Interviewer: An arginine on a target loop, met by two binder aspartates, marks this site on YurK, a putative HTH-type transcriptional regulator. The binder is a nanobody, and numbering runs sequentially along each chain.

Target: MTMTYRRLTRDGSEPLWMQLMRELRRQIEAGDIAPDQPLPSEAELTDLYGVSRTVVREALRELVQQRMIYKVKGRGAFVAPRKTELRFVGSVSGSADDLRESGRRVTTHTISQALGPADQREAELLQIRVGEPVVRMRRLRRVDGQPWLLVDTALPARLVPGLERAVLENQSLYDVLRRRYGLEPVGADRWIEAVFPEPEDAALLEITTSTPLLGIESVAWLPDGTRFEAYHALHRSDQTRFFVGIR

Starting binder: QVQLVETGGGLVQPGGSLRLSCTASGFTSGISTSNWVRQAPGKGLEWLSGIYDDDGSTYYADSVKGRFTISRDNAKNTLYLQMNSLQPDDTAVYFCAKIIYDSDKPYFKPPKTIWGQGTQVTVSS

Predicted structure:
């Protein structure tokens, strides 16, 4: 895609590096340069805008800090991929709904799914007795073929008879709960933190253990207050950000 | 330190019954459950039933409810699983397991589980 260039002004009170940074940001936001495509080189930007390399470097540094671009040593600067915005944190919807609304291909693979006695954290979140039966599952979600989300979920077994044997491959858990069990949340509590993955989780997500993740712990409840679903999810922070609207 | 030894496995015809025993040595402090778990050939572990060590409350997986009964004899420190109406798909190695729930453990750490050696149950014509 051919970029559109604007002349910078030298008679304003605004620094040239700031003008250049805003112009490049405008082009990126307009889609003139696609994600993962290169920006013009520092030398090309110098020539195109008639500014020093120091001005160019300062503008690019700010764009890196704003996560609009990333640098590859020896290769130059590239437009950063847009993070997918997940709105479910401020609502009772699931992350799969957000991803499908963005037009992305979502698949879900079940790693494990079994009945077992509740551990202490599951019991606390679900307000059940430790040792009480839960259906426990671990699922990996891929977006456009790439690992995206690893989630561990527990539900009181008495509310979901037979779920430990249900086929959940490529299905939204919330859709299954609604359709098969009539369970639909009216509220949820969610805790969000930055975490680094354990080696097993990093391998499943195809990342390193030094890659930060967005961790979400969640518990959801029915209209009568019954807590029916708790989970801990690891979201790739290089691919997503969470949105919360406060009214 | 708790050790668990299962006995009572064997070969039984479809429709038959078998009683498994699990003898524990030692004791635990805090909240714990005694459990039966099985592993069929080529499959993962399947939790079947549990009993609270303190008050004797019991839980069952739907797959065995009504056919299997968990019980214990505290004087003998022995856990039992009475299995009735056995079918070929009940063929598995059966384990007893004691799960100790420690309130001081950090989140995301599984509770300590003490496993027996397992006993084979085969249901076959």
């Amino acid at each position: 895609m051919t970029m559109t260039y604007r002349r910078l002004t030298r008679d304003g009170s605004e620094p040239l590096w700031m003008q250049l940074m805003r112009e490049l940001r405008r082009q990126i936001e307009a889609g003139d340069i696609a994600p993962d495509q290169p920006l013009p080189s520092e030398a090309e930007l110098t020539d195109l805008y008639g500014v020093s390399r120091t001005v160019v470097r300062e503008a690019l540094r700010e764009l890196v800090q704003q996560r609009m671009i990333y640098k590859v040593k020896g290769r130059g600067a590239f437009v950063a991929p847009r993070k997918t915005e997940l709105r479910f944190v401020g609502s009772v919807s699931g992350s799969a709904d957000d991803l499908r609304e963005s037009g992305r291909r979502v698949t879900t693979h079940t790693i494990s799914q079994a009945l077992g006695p509740a551990d202490q954290r599951e019991a606390e979140l679900l307000q059940i007795r430790v040792g009480e039966p839960v259906v426990r599952m671990r699922r990996l979600r891929r977006v456009d073929g790439q690992p995206w989300l690893l989630v561990d979920t527990a539900l009181p077994a008495r509310l979901v008879p037979g779920l430990e044997r249900a086929v959940l491959e490529n299905q939204s858990l919330y859709d299954v709960l609604r359709r098969r069990y009539g369970l639909e949340p009216v509220g949820a509590d969610r805790w969000i933190e930055a975490v680094f993955p354990e080696p097993e989780d990093a391998a499943l997500l195809e990342i390193t253990t030094s890659t930060p993740l967005l961790g979400i712990e969640s518990v959801a409840w029915l209209p009568d207050g019954t807590r029916f679903e708790a989970y801990h999810a690891l979201h790739r922070s290089d691919q997503t950000r969470f949105f919360v609207g406060i009214r | 330190q708790v050790q668990l030894v299962e006995t009572g496995g064997g070969l039984v015809q479809p429709g038959g019954s078998l009683r498994l025993s699990c003898t524990a040595s030692g004791f635990t402090s805090g909240i714990s459950t005694s459990n039966w778990v099985r592993q069929a050939p080529g499959k993962g572990l399947e939790w079947l039933s549990g009993i609270y060590d303190d008050d004797g409350s019991t839980y069952y997986a739907d797959s065995v409810k009504g056919r299997f009964t968990i019980s214990r004899d505290n004087a003998k420190n022995t856990l039992y699983l009475q299995m009735n109406s056995l079918q070929p798909d009940d063929t598995a190695v059966y384990f007893c397991a004691k799960i100790i729930y420690d309130s001081d453990k950090p989140y995301f750490k599984p509770p300590k589980t003490i496993w027996g050696q397992g006993t084979q149950v085969t249901v076959s014509s």

How do they meet?

Designer: All structures and binding outcomes here are computed, not measured. The binder's CDR2 loop faces that arginine, Arg129, while CDR3 reaches target Asp119 through Arg121, Glu217 and His232. Framework Trp47 rests on target Leu115 through Pro117 and Pro133.

Interviewer: What happens to binding with p.Ser103Lys and p.Pro111Thr?

Designer: It likely drops sharply. Binder Ser103 had a backbone hydrogen bond to target Gln120, and Pro111 lay against target Asp119. The candidate cannot be placed reliably, and neither edit can be singled out.

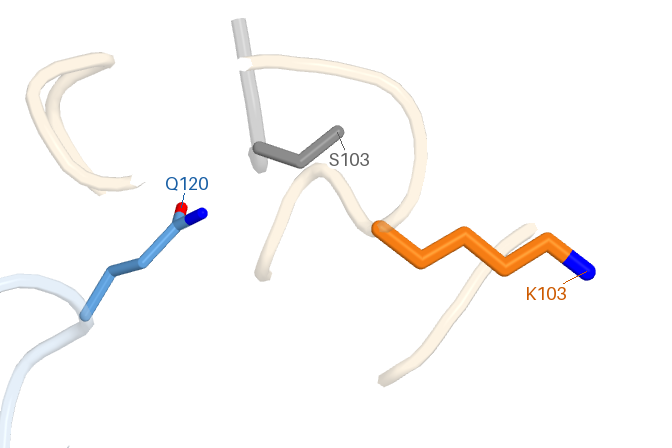
The p.Ser103Lys edit overlaid on the earlier pose near target Gln120, with the old side chain gray, the new orange and the target blue. The close-ups each come from a single predicted structure, whose polar contacts are dashed; the text counts only contacts that most of the models share.

Interviewer: Which direction does binding move with p.Tyr52Phe?

Designer: Steeply downward, in the prediction. Binder Tyr52 lay along target Arg129 through Gly131, hydrogen-bonding to the backbone of Val130 and Glu132. No dependable pose emerges; perhaps a ring without its hydroxyl suits that polar backbone poorly.

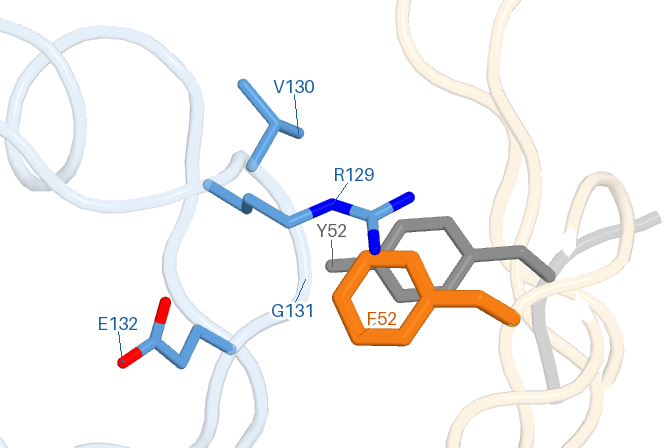
The p.Tyr52Phe edit beside target Arg129 through Glu132.

Interviewer: Is p.Tyr107Trp predicted to strengthen or weaken binding?

Designer: To strengthen it, making this the running best. Binder Tyr107 touched and hydrogen-bonded to target Arg121; tryptophan lies against both Arg121 and His232. Its broader ring apparently outweighs losing that bond and the one from binder Ser103 to target Gln120.

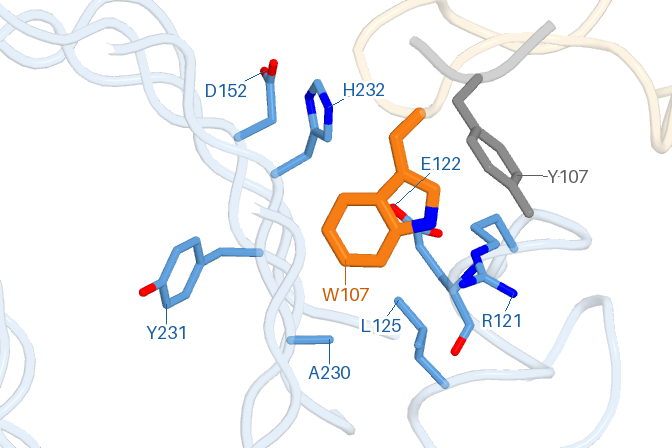
The p.Tyr107Trp edit near target Arg121 and His232, with the old binder overlaid on the new pose.

Interviewer: Suppose p.Tyr52Ser and p.Tyr59Phe are introduced. What happens?

Designer: Binding likely improves, and both carry forward. Binder Ser52 only grazes target Val130, while Phe59 adds target Arg129 and Gly131 to tyrosine's Glu132 and Pro133. Binder Trp107 gains a hydrogen bond to target Glu217, though binder Asp54 loses its Arg129 salt bridge. Neither edit earns separate credit.

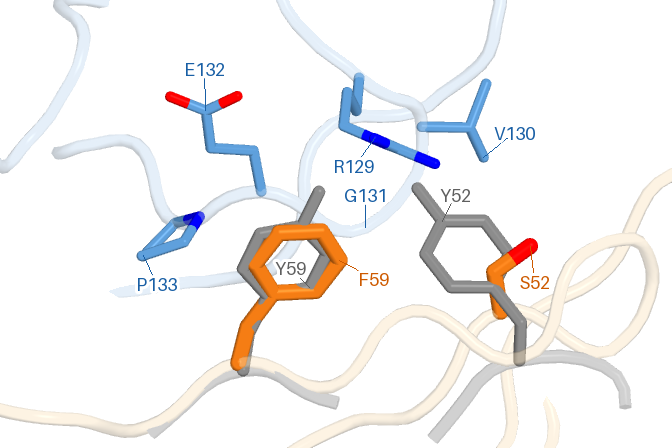
The p.Tyr52Ser and p.Tyr59Phe edits along target Arg129 through Pro133.

Interviewer: In the model, does p.Ser57Arg tighten or loosen the complex?

Designer: It loosens it. Binder Ser57, in CDR2, hydrogen-bonded to target Arg129. The new arginine still touches that residue but brings two positive charges together, probably trading a bond for repulsion.

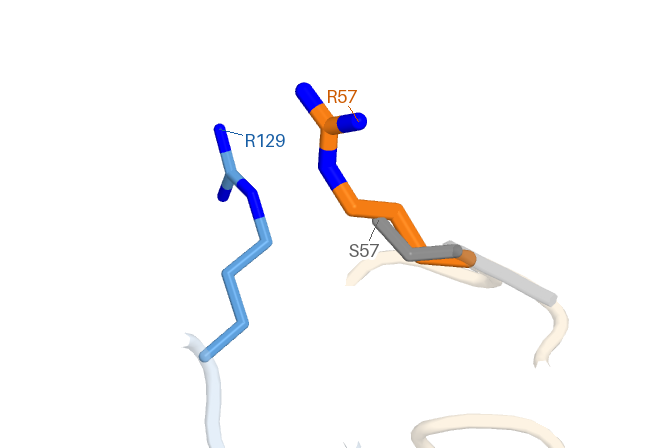
The p.Ser57Arg edit beside target Arg129.

Interviewer: I need a binder at least as good as the running best. Does p.Thr33Ser clear that bar?

Designer: No, it is predicted to fall short. Binder Thr33, in CDR1, leaned on target Val130, whereas serine makes no lasting contact. Binder Tyr101 also shifts from target Gln120 to Val130. Threonine's methyl may supply useful packing in this setting.

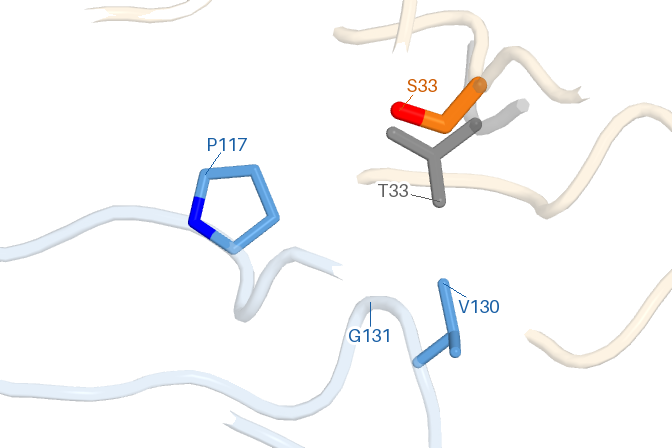
The p.Thr33Ser edit near target Pro117, Val130 and Gly131.

Interviewer: What happens to binding with p.Ile99Val and p.Tyr101Leu?

Designer: It likely stays put, so neither is kept. In CDR3, valine preserves isoleucine's contact with target Pro117. Leucine trades packing against target Gln120 for Pro117, Asp119 and Val130, plus a backbone hydrogen bond with Gln120. Binder Trp107 loses its bond to target Glu217 and some packing, possibly cancelling the gains.

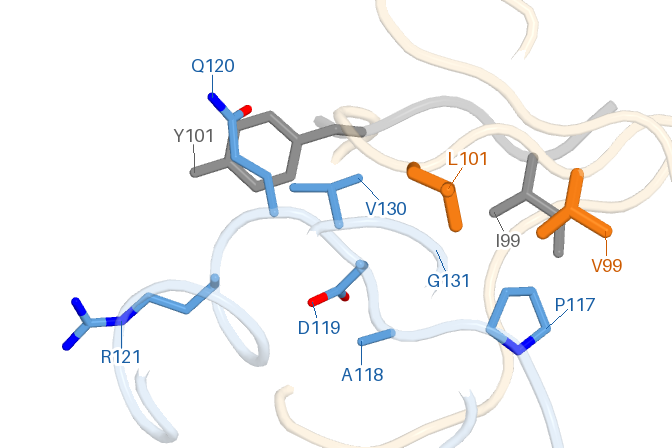
The p.Ile99Val and p.Tyr101Leu edits near target Pro117 through Arg121 and Val130.

Interviewer: Which way does binding move with p.Trp107Tyr?

Designer: Downward, by prediction. Binder Trp107 spanned target Arg121, Glu122, Leu125 and Ala230 through His232, and bonded to Glu217. Tyrosine retains only His232. Binder Phe108 picks up target Glu122 and Leu125, but apparently cannot replace the larger ring.

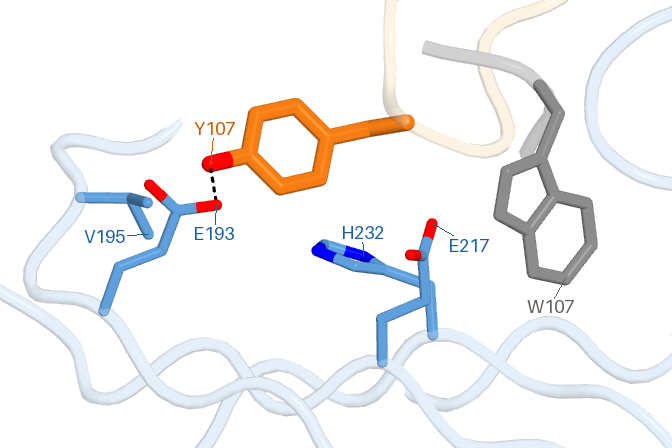
The p.Trp107Tyr edit near target Glu217 and His232, with the old binder overlaid on the new pose.

Interviewer: Are p.Thr33Ser and p.Tyr101His together predicted to strengthen or weaken binding?

Designer: To strengthen it, and both join the running best. Binder Ser33 gives up target Val130 and just brushes Pro117. Where tyrosine leaned on target Gln120, binder His101 fits against Pro117, Asp119 and Val130, hydrogen-bonds to Ala118's backbone and pairs backbones with Gln120. Since the serine edit alone fares worse, the compact, polar histidine probably drives the gain.

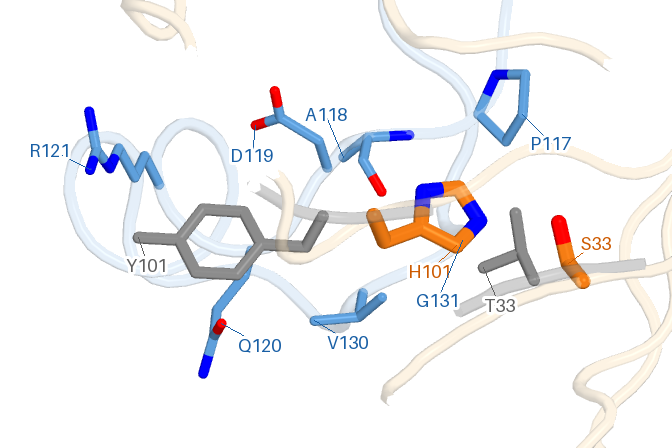
The p.Thr33Ser and p.Tyr101His edits near target Pro117 through Arg121 and Val130.

Interviewer: Suppose the binder takes p.Asn35His. What follows?

Designer: Binding probably weakens greatly. Binder Asn35 only skimmed target Pro117. Histidine presses against it, while binder His101 loses that contact and both hydrogen bonds, suggesting that the bulkier side chain displaces it.

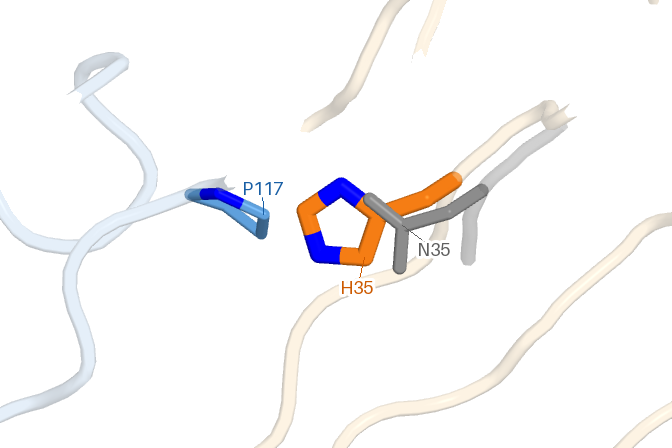
The p.Asn35His edit beside target Pro117.

Interviewer: Does p.Asp55Trp tighten or loosen the modelled complex?

Designer: It loosens it severely. Binder Asp55 formed a salt bridge with target Arg129, which bulky, neutral tryptophan cannot make. That loss is a plausible cause, though the candidate has no trustworthy pose to inspect.

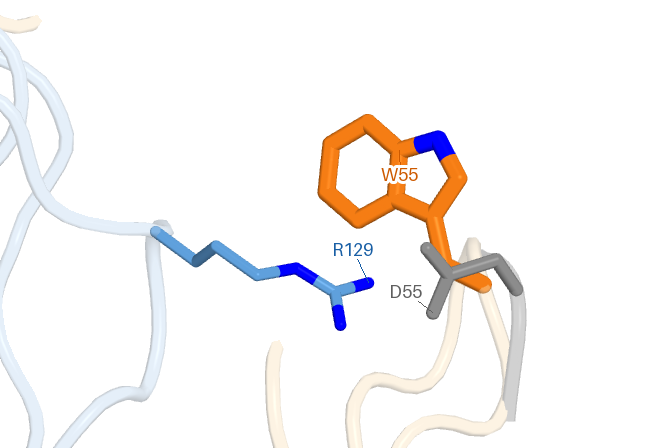
The p.Asp55Trp edit overlaid on the earlier pose beside target Arg129.

Interviewer: Does p.Pro111Glu at least equal the running best?

Designer: Yes, it roughly matches it in predicted binding, but is not kept. Binder Pro111 scarcely reached target Arg136. Glutamate forms a salt bridge there but sits against the target's negative Asp119, and binder His101 loses its bond to target Ala118. These effects may cancel.

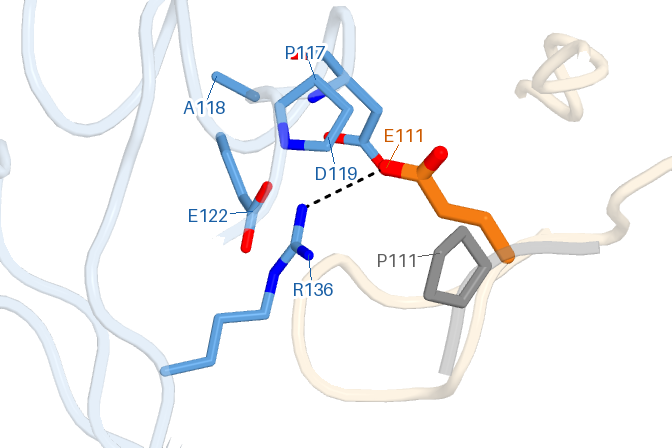
The p.Pro111Glu edit near target Asp119 and Arg136.

Interviewer: What happens to binding with p.Asn35Gly?

Designer: It likely falls a long way. Glycine loses asparagine's faint touch on target Pro117, and binder His101 again loses Pro117 and both hydrogen bonds. With larger and smaller replacements doing similar damage, Asn35 may help position His101.

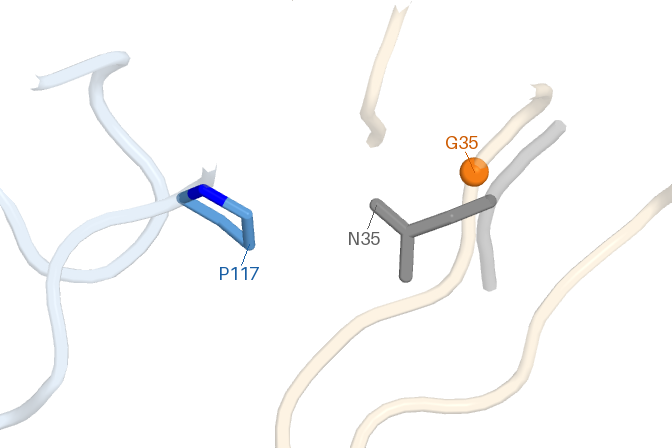
The p.Asn35Gly edit beside target Pro117.

Interviewer: Which direction does binding move with p.Phe59Tyr?

Designer: Nowhere; the prediction stays about flat, and binder Phe59 remains. Both rings cover target Gly131, Glu132 and Pro133, so the hydroxyl seems to matter little.

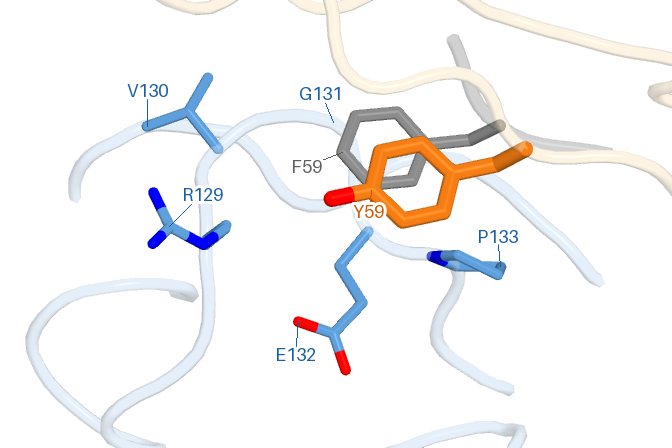
The p.Phe59Tyr edit along target Arg129 through Pro133.

Interviewer: Are p.Phe59Ile and p.Asp104Glu predicted to strengthen or weaken binding?

Designer: To weaken it greatly. Binder Phe59 covered target Gly131 through Pro133, while binder Asp104 had no stable contact. Losing the flat ring may be responsible, but the edits come together and the candidate's placement is uncertain.

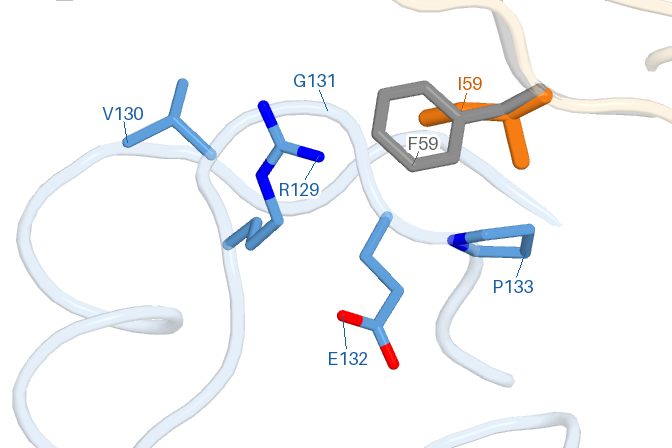
The p.Phe59Ile edit overlaid on the earlier pose along target Arg129 through Pro133.

Interviewer: Suppose p.Ser33Pro and p.Asp55Pro go in. What happens?

Designer: Binding probably weakens drastically. Binder Ser33 lightly touched target Pro117, and Asp55 paired with target Arg129. No convincing pose remains. The lost charge or proline's backbone constraint in either loop could explain it.

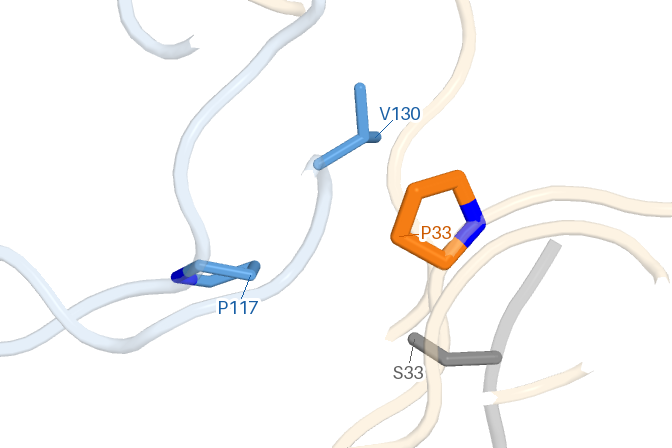
The p.Ser33Pro edit near target Pro117 and Val130.

Interviewer: Which candidate is best overall?

Designer: The one carrying p.Thr33Ser, p.Tyr52Ser, p.Tyr59Phe, p.Tyr101His and p.Tyr107Trp. Its predicted binding is far better than the start's, with a confidently modelled interface.

Its sequence: QVQLVETGGGLVQPGGSLRLSCTASGFTSGISSSNWVRQAPGKGLEWLSGISDDDGSTFYADSVKGRFTISRDNAKNTLYLQMNSLQPDDTAVYFCAKIIHDSDKPWFKPPKTIWGQGTQVTVSS

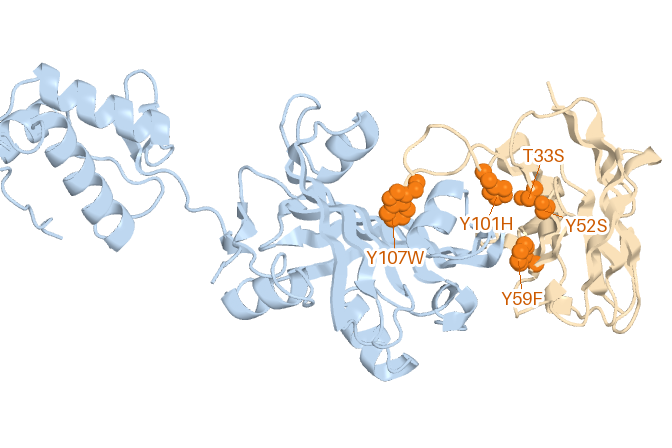
The whole final complex, target pale blue and binder pale orange, with side chains that differ from the start as orange spheres.

Interviewer: So what does this target want from a binder?

Designer: The predictions favor a broad tryptophan at binder position 107, between target Arg121, Leu125, Glu217 and Tyr231, and a compact histidine at 101 that bonds to the target's backbone, apparently supported by binder Asn35. For target Arg129, they favor acidic Asp55 and small, polar Ser57. Position 59 takes phenylalanine or tyrosine over target Gly131 through Pro133.

Binder Trp47 and Ile99 cover target Pro117, Phe108 meets target Asp152 and His232, and Lys109 pairs with target Asp201 despite nearby Arg138, though no candidate isolates their contributions.

The predictions argue against positive charge beside target Arg129 and, on the binder, against removing Asp55, shrinking Trp107, putting phenylalanine at 52, or replacing Asn35 just because it hardly contacts the target.